The target is a putative bacterial endonuclease, possibly a single domain of it: MKKSNVYLLTNKYNTVIYVGVTTDLVRRIYEHKTGVFRGFSYRYNCTKLVYYEEYSNMDMAIEREKQIKAGNRRRKEYLIRSTNPEWVDLAKEWLFPYV

The starting binder was a 124-residue nanobody, numbered here sequentially rather than by an antibody scheme: QVQLVESGGGLVQAGDSLTLSCAASGRTDSIDYVGWFRQHPGKEREFVASIRWSDGSTYYADSVKGRFTISRDDVKNMVYLQMNSLKPEDTAVYYCAALVRVPIGQIVILTRYWGQGTQVTVSS

Folding the sequences together gives this model.
């Protein structure tokens, strides 16, 4: 069973938070950083990975994504600060194909 | 912990083929991706190819598409880079790299590991 992830992206000013879910976190973050997706995260320049969780299947990750999306900004900030108080890009040194 | 050891580099002529090998050891059950990067003199490392461990999906830099093939042997924990139609501009130190899932307490992070590198020199 492939691992699945729920993840949070933000812009460089930490003012907009995007919540997503994927079965390939490394590839998905690369796609966000290179502008492949032209939706919400692209329009608000959300390319900094500030938080992620791993689940054993996609159904669990989707349910968590819905739970996080339903929360207010303060709850998302609390989640981020629990493991990444400096709001650094957690994917900064990942192995990506650059475009 | 994961350790990576490259082999197979050397001096070849333009148009030749060469196969690089990367032996992975340690906690290889936690590997997410393995890839090859290369570093030309005075430049930063650049991506060459990667393979996703779980399903074998492959990714290539445009400069090597059609000429290079990445593959794996998950029984031996080996990753290979078959390089065909080599050009002088392929001259570089080639590095194997892995992105590994590492549990820290209740969370899992992805951590990058590098090999020591192997020199490939392509003469005209």

The site combined a hydrophobic target loop (Trp94, Leu95, Phe96 and Pro97, preceded by Glu93), a loop and helix carrying Asp24, Val26 and Arg27, and a strand spanning Tyr51 to Glu54 near Thr83. The nanobody met it with all three complementarity-determining regions (CDRs) and framework residues Phe37 and Phe47. All structures and changes in binding here were computed, not measured. Each round modified the best design so far, called the baseline.

Round 1 made the substitution L110V in CDR3, where Leu110 lay against target Trp94 and formed a backbone hydrogen bond with target Tyr52. The variant underperformed in silico and yielded no reliable pose. Valine is shorter and branches closer to the backbone, so it may have reached the tryptophan less well.

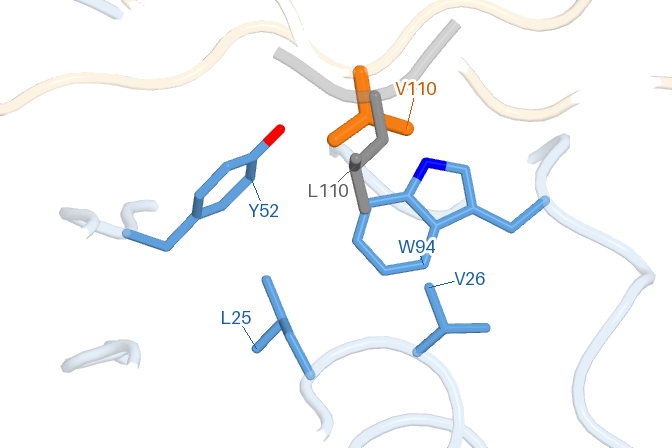
L110V near target Tyr52 and Trp94, with the old side chain in gray, the new one in orange and target residues in blue. These views use one predicted model apiece and draw its polar contacts as dashes; some don't hold up in repeat predictions, and the text doesn't count them.

Round 2 replaced the same leucine beside target Trp94 with glutamate, L110E. This was predicted to impair binding severely. No dependable complex emerged, but pressing a charge against an aromatic surface probably cost hydration without supplying a partner.

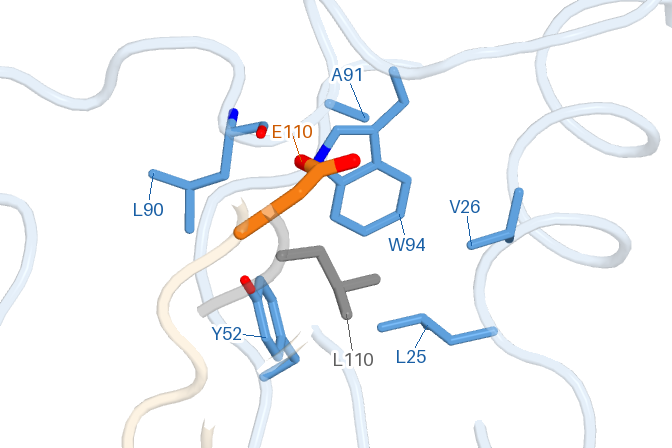
L110E, overlaid on the baseline pose, near target Tyr52, Leu90 and Trp94.

In round 3, R112Y changed a CDR3 arginine that touched target Glu93, forming a salt bridge with its side chain and a hydrogen bond with its backbone. Predicted binding weakened, and the new contacts were uncertain. Tyrosine has no positive charge, so losing the salt bridge is a plausible cause.

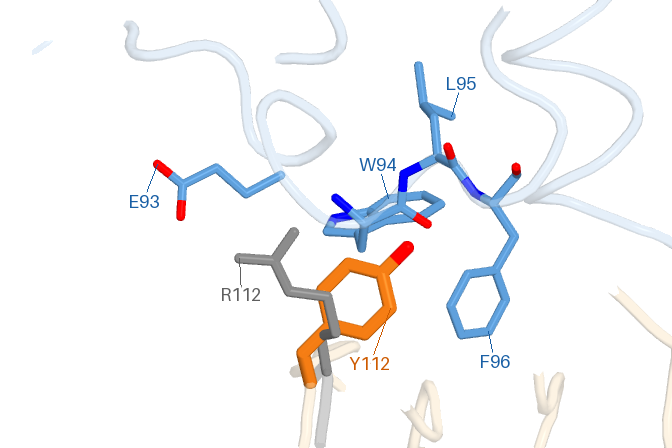
R112Y beside target Glu93, Trp94 and Leu95.

Round 4 paired Y33K with R112L. In CDR1, Tyr33 hydrogen-bonded to target Asp24 and rested against it and Val26, while the binder's Arg112 held target Glu93. The pair underperformed badly in silico, with no trustworthy pose. Two polar anchors had been changed at once, and either could have been responsible.

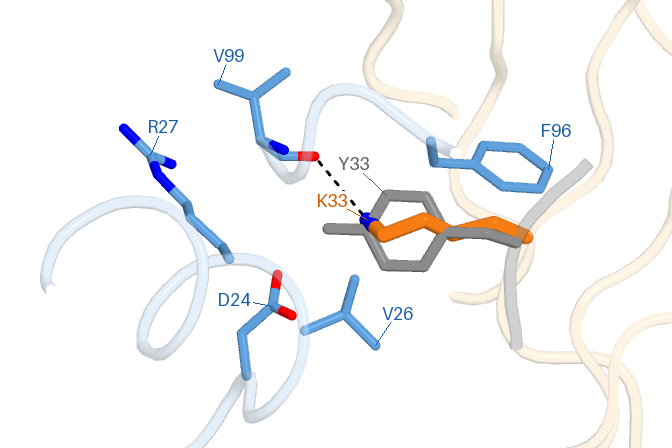
Y33K near target Asp24, Val26 and Arg27.

Round 5 combined L99G and I107T in CDR3. Leu99 nestled among target Val26, Trp94 and Leu95, and Ile107 touched target Thr83. Binding was predicted to suffer greatly, and the binder could not be placed with confidence. Glycine may have left a hydrophobic cavity, though its effect was not separated from threonine's.

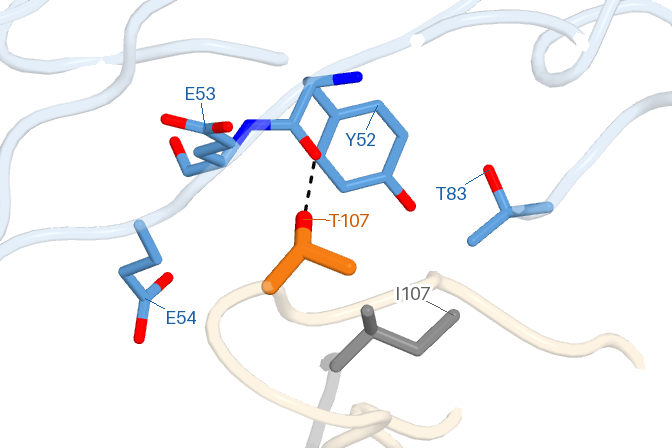
I107T near target Glu53 and Thr83.

Round 6 introduced I107E and I109R, again in the starting CDR3. Ile107 contacted target Thr83, whereas Ile109 only grazed target Tyr52. This variant strongly outperformed the baseline in silico, and both substitutions were carried forward. Arg109 lay along target Tyr52 and hydrogen-bonded to its backbone and to Thr83, while the binder's Tyr33, Phe37 and Leu99 gained contact with target Phe96. Glu107 sat near the like-charged target Glu53. The contacts suggest that arginine's long stem and polar tip suited this strand, although neither substitution was tested alone.

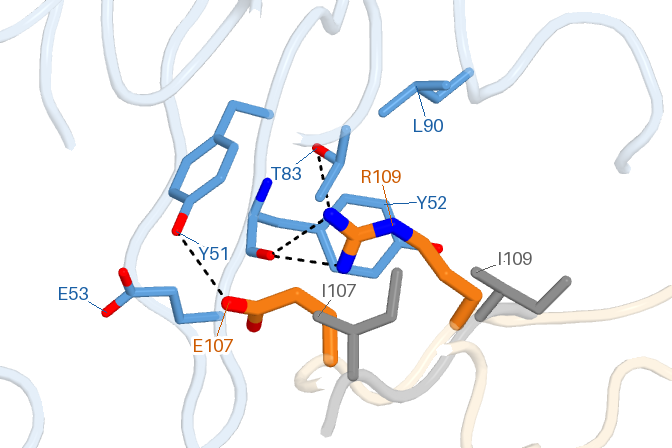
I109R and I107E near target Tyr52, Glu53 and Thr83.

Round 7 tried G35E with R112V. Gly35 in CDR1 brushed target Phe96, and the binder's Arg112 now touched target Leu95 as well as pairing with Glu93. The prediction was a large loss of binding, with no settled pose. Valine could not form the salt bridge, and glutamate may have crowded the hydrophobic loop.

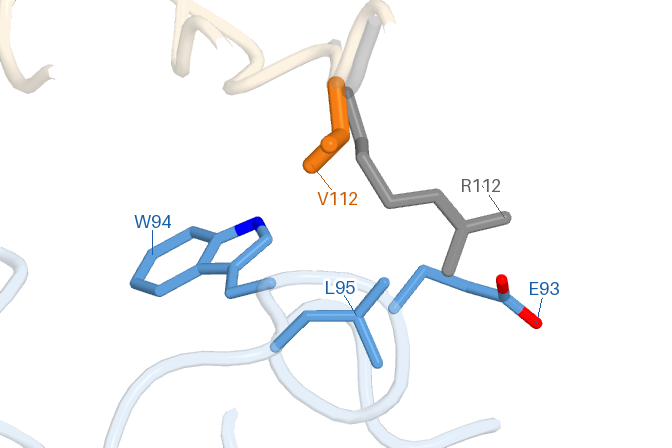
R112V, overlaid on the baseline pose, beside target Glu93 and Leu95.

In round 8, G35H replaced that glycine near target Phe96, and L110D replaced the leucine on target Trp94. The design fell far below the baseline in silico. Its contacts were unresolved, but the result fits the earlier signs that binder position 110 preferred leucine; histidine's bulk may also have mattered.

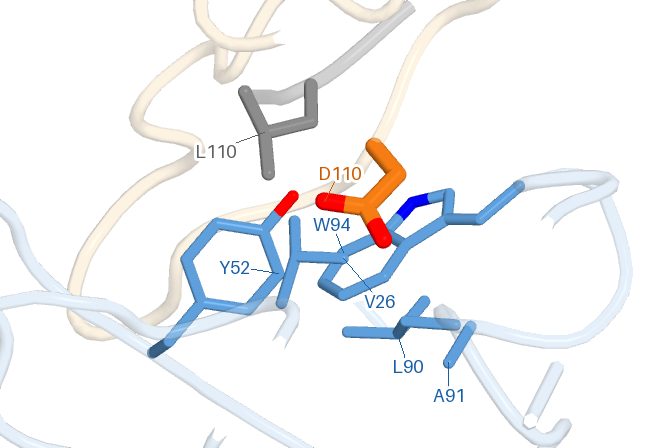
L110D, overlaid on the baseline pose, near target Tyr52 and Trp94.

Round 9 tested Y33K alone. The tyrosine hydrogen-bonded to target Asp24 and also contacted target Val26 and Phe96. The substitution was predicted to impair binding sharply. Lys33 formed a salt bridge with Asp24 and still touched Val26, but no longer reached Phe96. Target Lys2 also came near the binder's Arg52, a like charge, and paired with its Asp55. The new salt bridges apparently could not make up for the ring's broad packing surface.

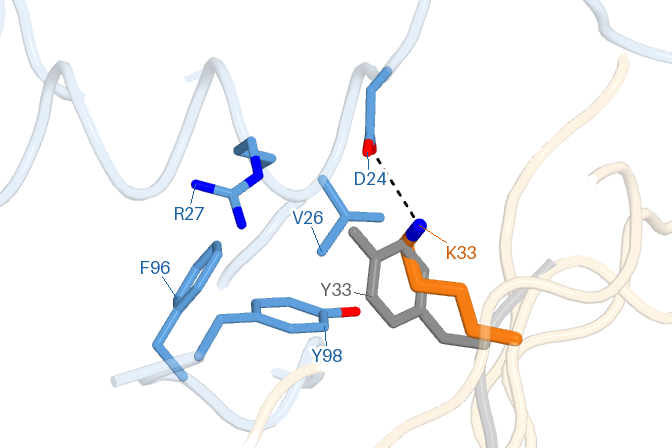
Y33K among target Asp24, Val26 and Phe96.

Round 10 combined Y33V, at that same tyrosine, with E107P, at the glutamate near target Glu53. It underperformed heavily in silico and gave no reliable geometry. Valine lacks tyrosine's ring and hydroxyl, and proline might have distorted CDR3, so the cause remained ambiguous.

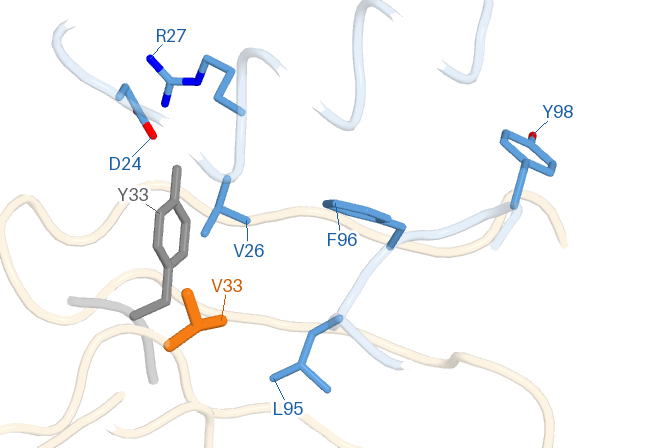
Y33V near target Asp24, Val26 and Phe96.

Round 11 joined D32Y to the reversion E107I. Asp32 in CDR1 scarcely reached target Val26, and Glu107 lay near target Glu53. Modelled binding declined. Tyr32 touched Val26 and hydrogen-bonded to the backbone of target Leu25, and Ile107 regained target Thr83. These gains do not explain the decline, though the binder's Arg52 again approached target Lys2 and may have been repelled.

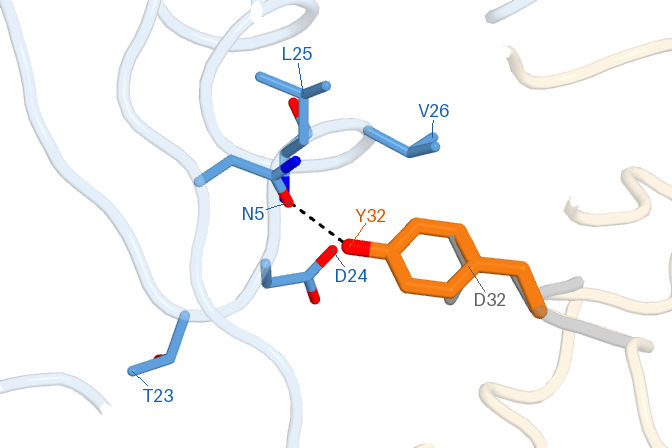
D32Y near target Leu25 and Val26.

Round 12 made Y59M in CDR2, where the tyrosine leaned on target Arg27. It was predicted to improve binding greatly and joined I107E and I109R in the baseline. Met59 kept Arg27 and also reached target Tyr30, Phe96 and Pro97. The binder's Phe47 and Ser50 gained contact with target Leu95, Ser50 also hydrogen-bonding to its backbone, while Tyr33, Phe37 and Leu99 let go of target Phe96. Flexible, nonpolar methionine probably fitted between the helix and loop better than a rigid ring.

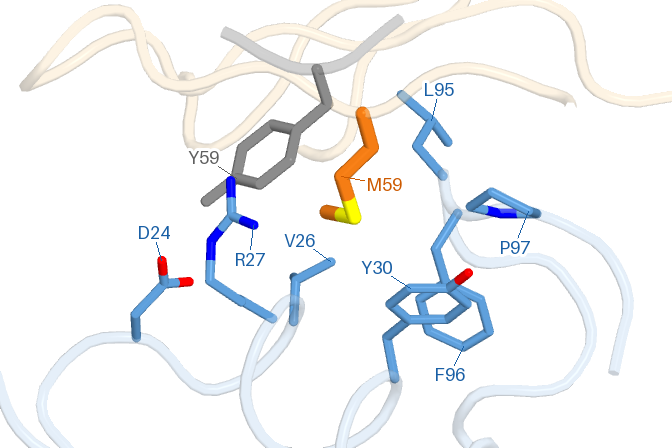
Y59M among target Arg27, Tyr30, Phe96 and Pro97.

Round 13 applied Y33K to this new baseline, in which Tyr33 hydrogen-bonded to target Asp24 and touched Val26. The variant underperformed in silico. Lys33 kept only Val26, and the binder's Met59 lost target Arg27 and Pro97. Its Ser50 also stopped packing against target Leu95, and its Arg52 neared target Lys2. Tyrosine may therefore have helped position the neighbouring CDR2.

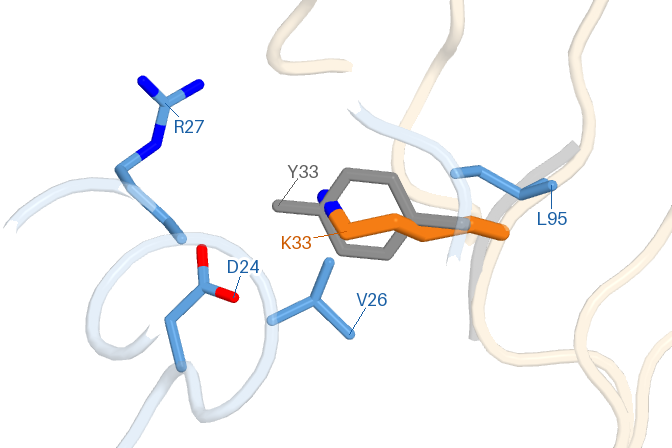
Y33K near target Asp24, Val26 and Leu95.

Round 14 brought G35Y together with A97E. Both binder positions faced target Leu95, which Gly35 skimmed and Ala97 packed against. Predicted binding dropped steeply, and no convincing pose was found. There was probably little room for a ring, or little tolerance for a charge, beside that leucine.

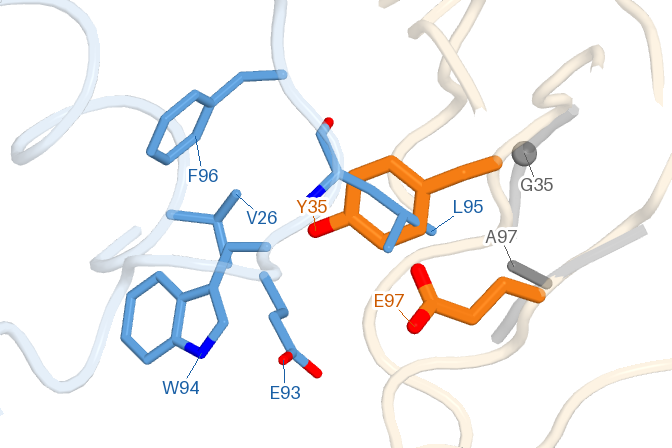
G35Y and A97E, overlaid on the baseline pose, around target Leu95 and Phe96.

In round 15, E107G removed the binder side chain that lay near target Glu53. Predicted binding was essentially unchanged, so the baseline kept glutamate. Gly107 made no lasting target contact, which suggests that the glutamate was neither an anchor nor much of a burden.

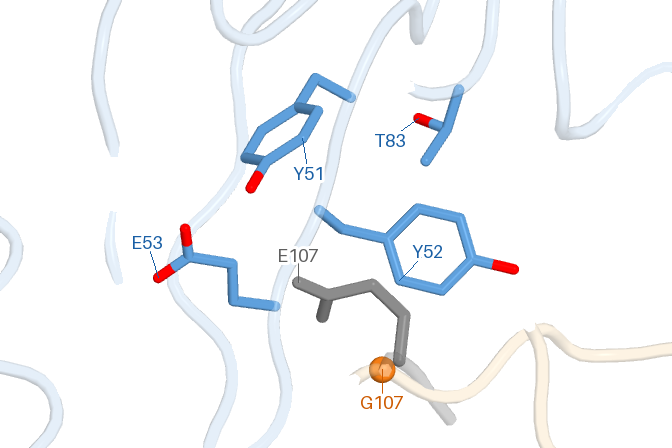
E107G near target Glu53 and Thr83.

Round 16 combined V34W and A97L. The binder's Val34 had only marginal contact with target Leu95, while Ala97 sat against it. The pair was predicted to impair binding. Trp34 remained marginal and Leu97 still touched Leu95, but the binder's Arg112 lost that leucine and moved its hydrogen bond from the backbone of target Glu93 to that of Lys92. Framework Phe37 gained contact with Glu93. Added bulk at either position may have nudged the target loop aside.

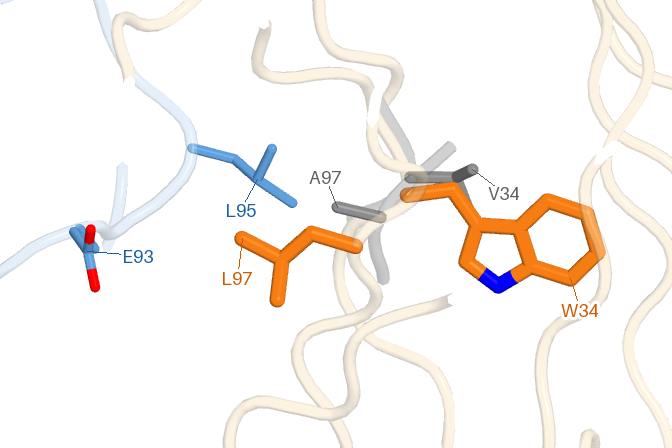
A97L and V34W near target Glu93 and Leu95.

Round 17 tried E107L at the glutamate neighbouring target Glu53. It performed about as well as the baseline in silico and was not kept. Leu107 rested against target Tyr51 and Thr83 without evident benefit. With glycine, leucine and glutamate nearly interchangeable here, Arg109 seems the likelier source of the gain in round 6.

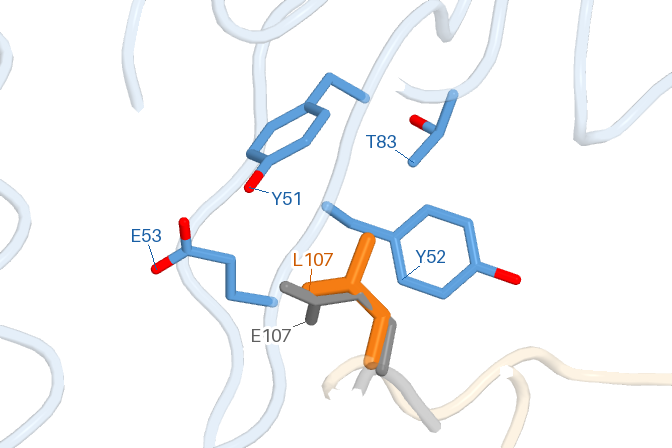
E107L near target Tyr51, Glu53 and Thr83.

The best design overall came from round 12, carried Y59M, I107E and I109R, and far outperformed the start in silico, with a confidently predicted interface: QVQLVESGGGLVQAGDSLTLSCAASGRTDSIDYVGWFRQHPGKEREFVASIRWSDGSTMYADSVKGRFTISRDDVKNMVYLQMNSLKPEDTAVYYCAALVRVPIGQEVRLTRYWGQGTQVTVSS

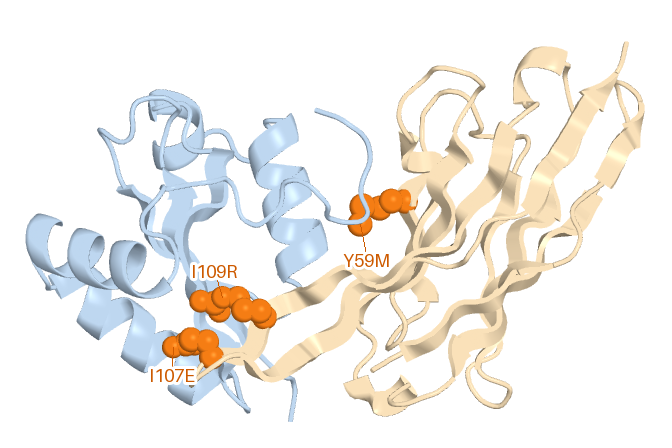
The final complex, with the target in pale blue, the binder in pale orange and the side chains of Met59, Glu107 and Arg109 as orange spheres.

The predictions favor a binder that surrounds the target's Trp94 to Pro97 loop with well-fitted nonpolar side chains: Phe37, Phe47, Leu99, Leu110 and a flexible Met59 that also reaches the target helix. Around these, they favor polar anchors that pack as well as hydrogen-bond: Tyr33 and Arg52 at target Asp24, Arg109 at target Tyr52 and Thr83, and Arg112 at target Glu93. Binder position 107 appears tolerant. The predictions argue against lysine at 33, shortening or charging Leu110, and giving up the arginine at 112. Less directly, since the evidence came from paired substitutions, they favor keeping Leu99 and leaving Gly35 and Ala97 small and uncharged beside target Leu95.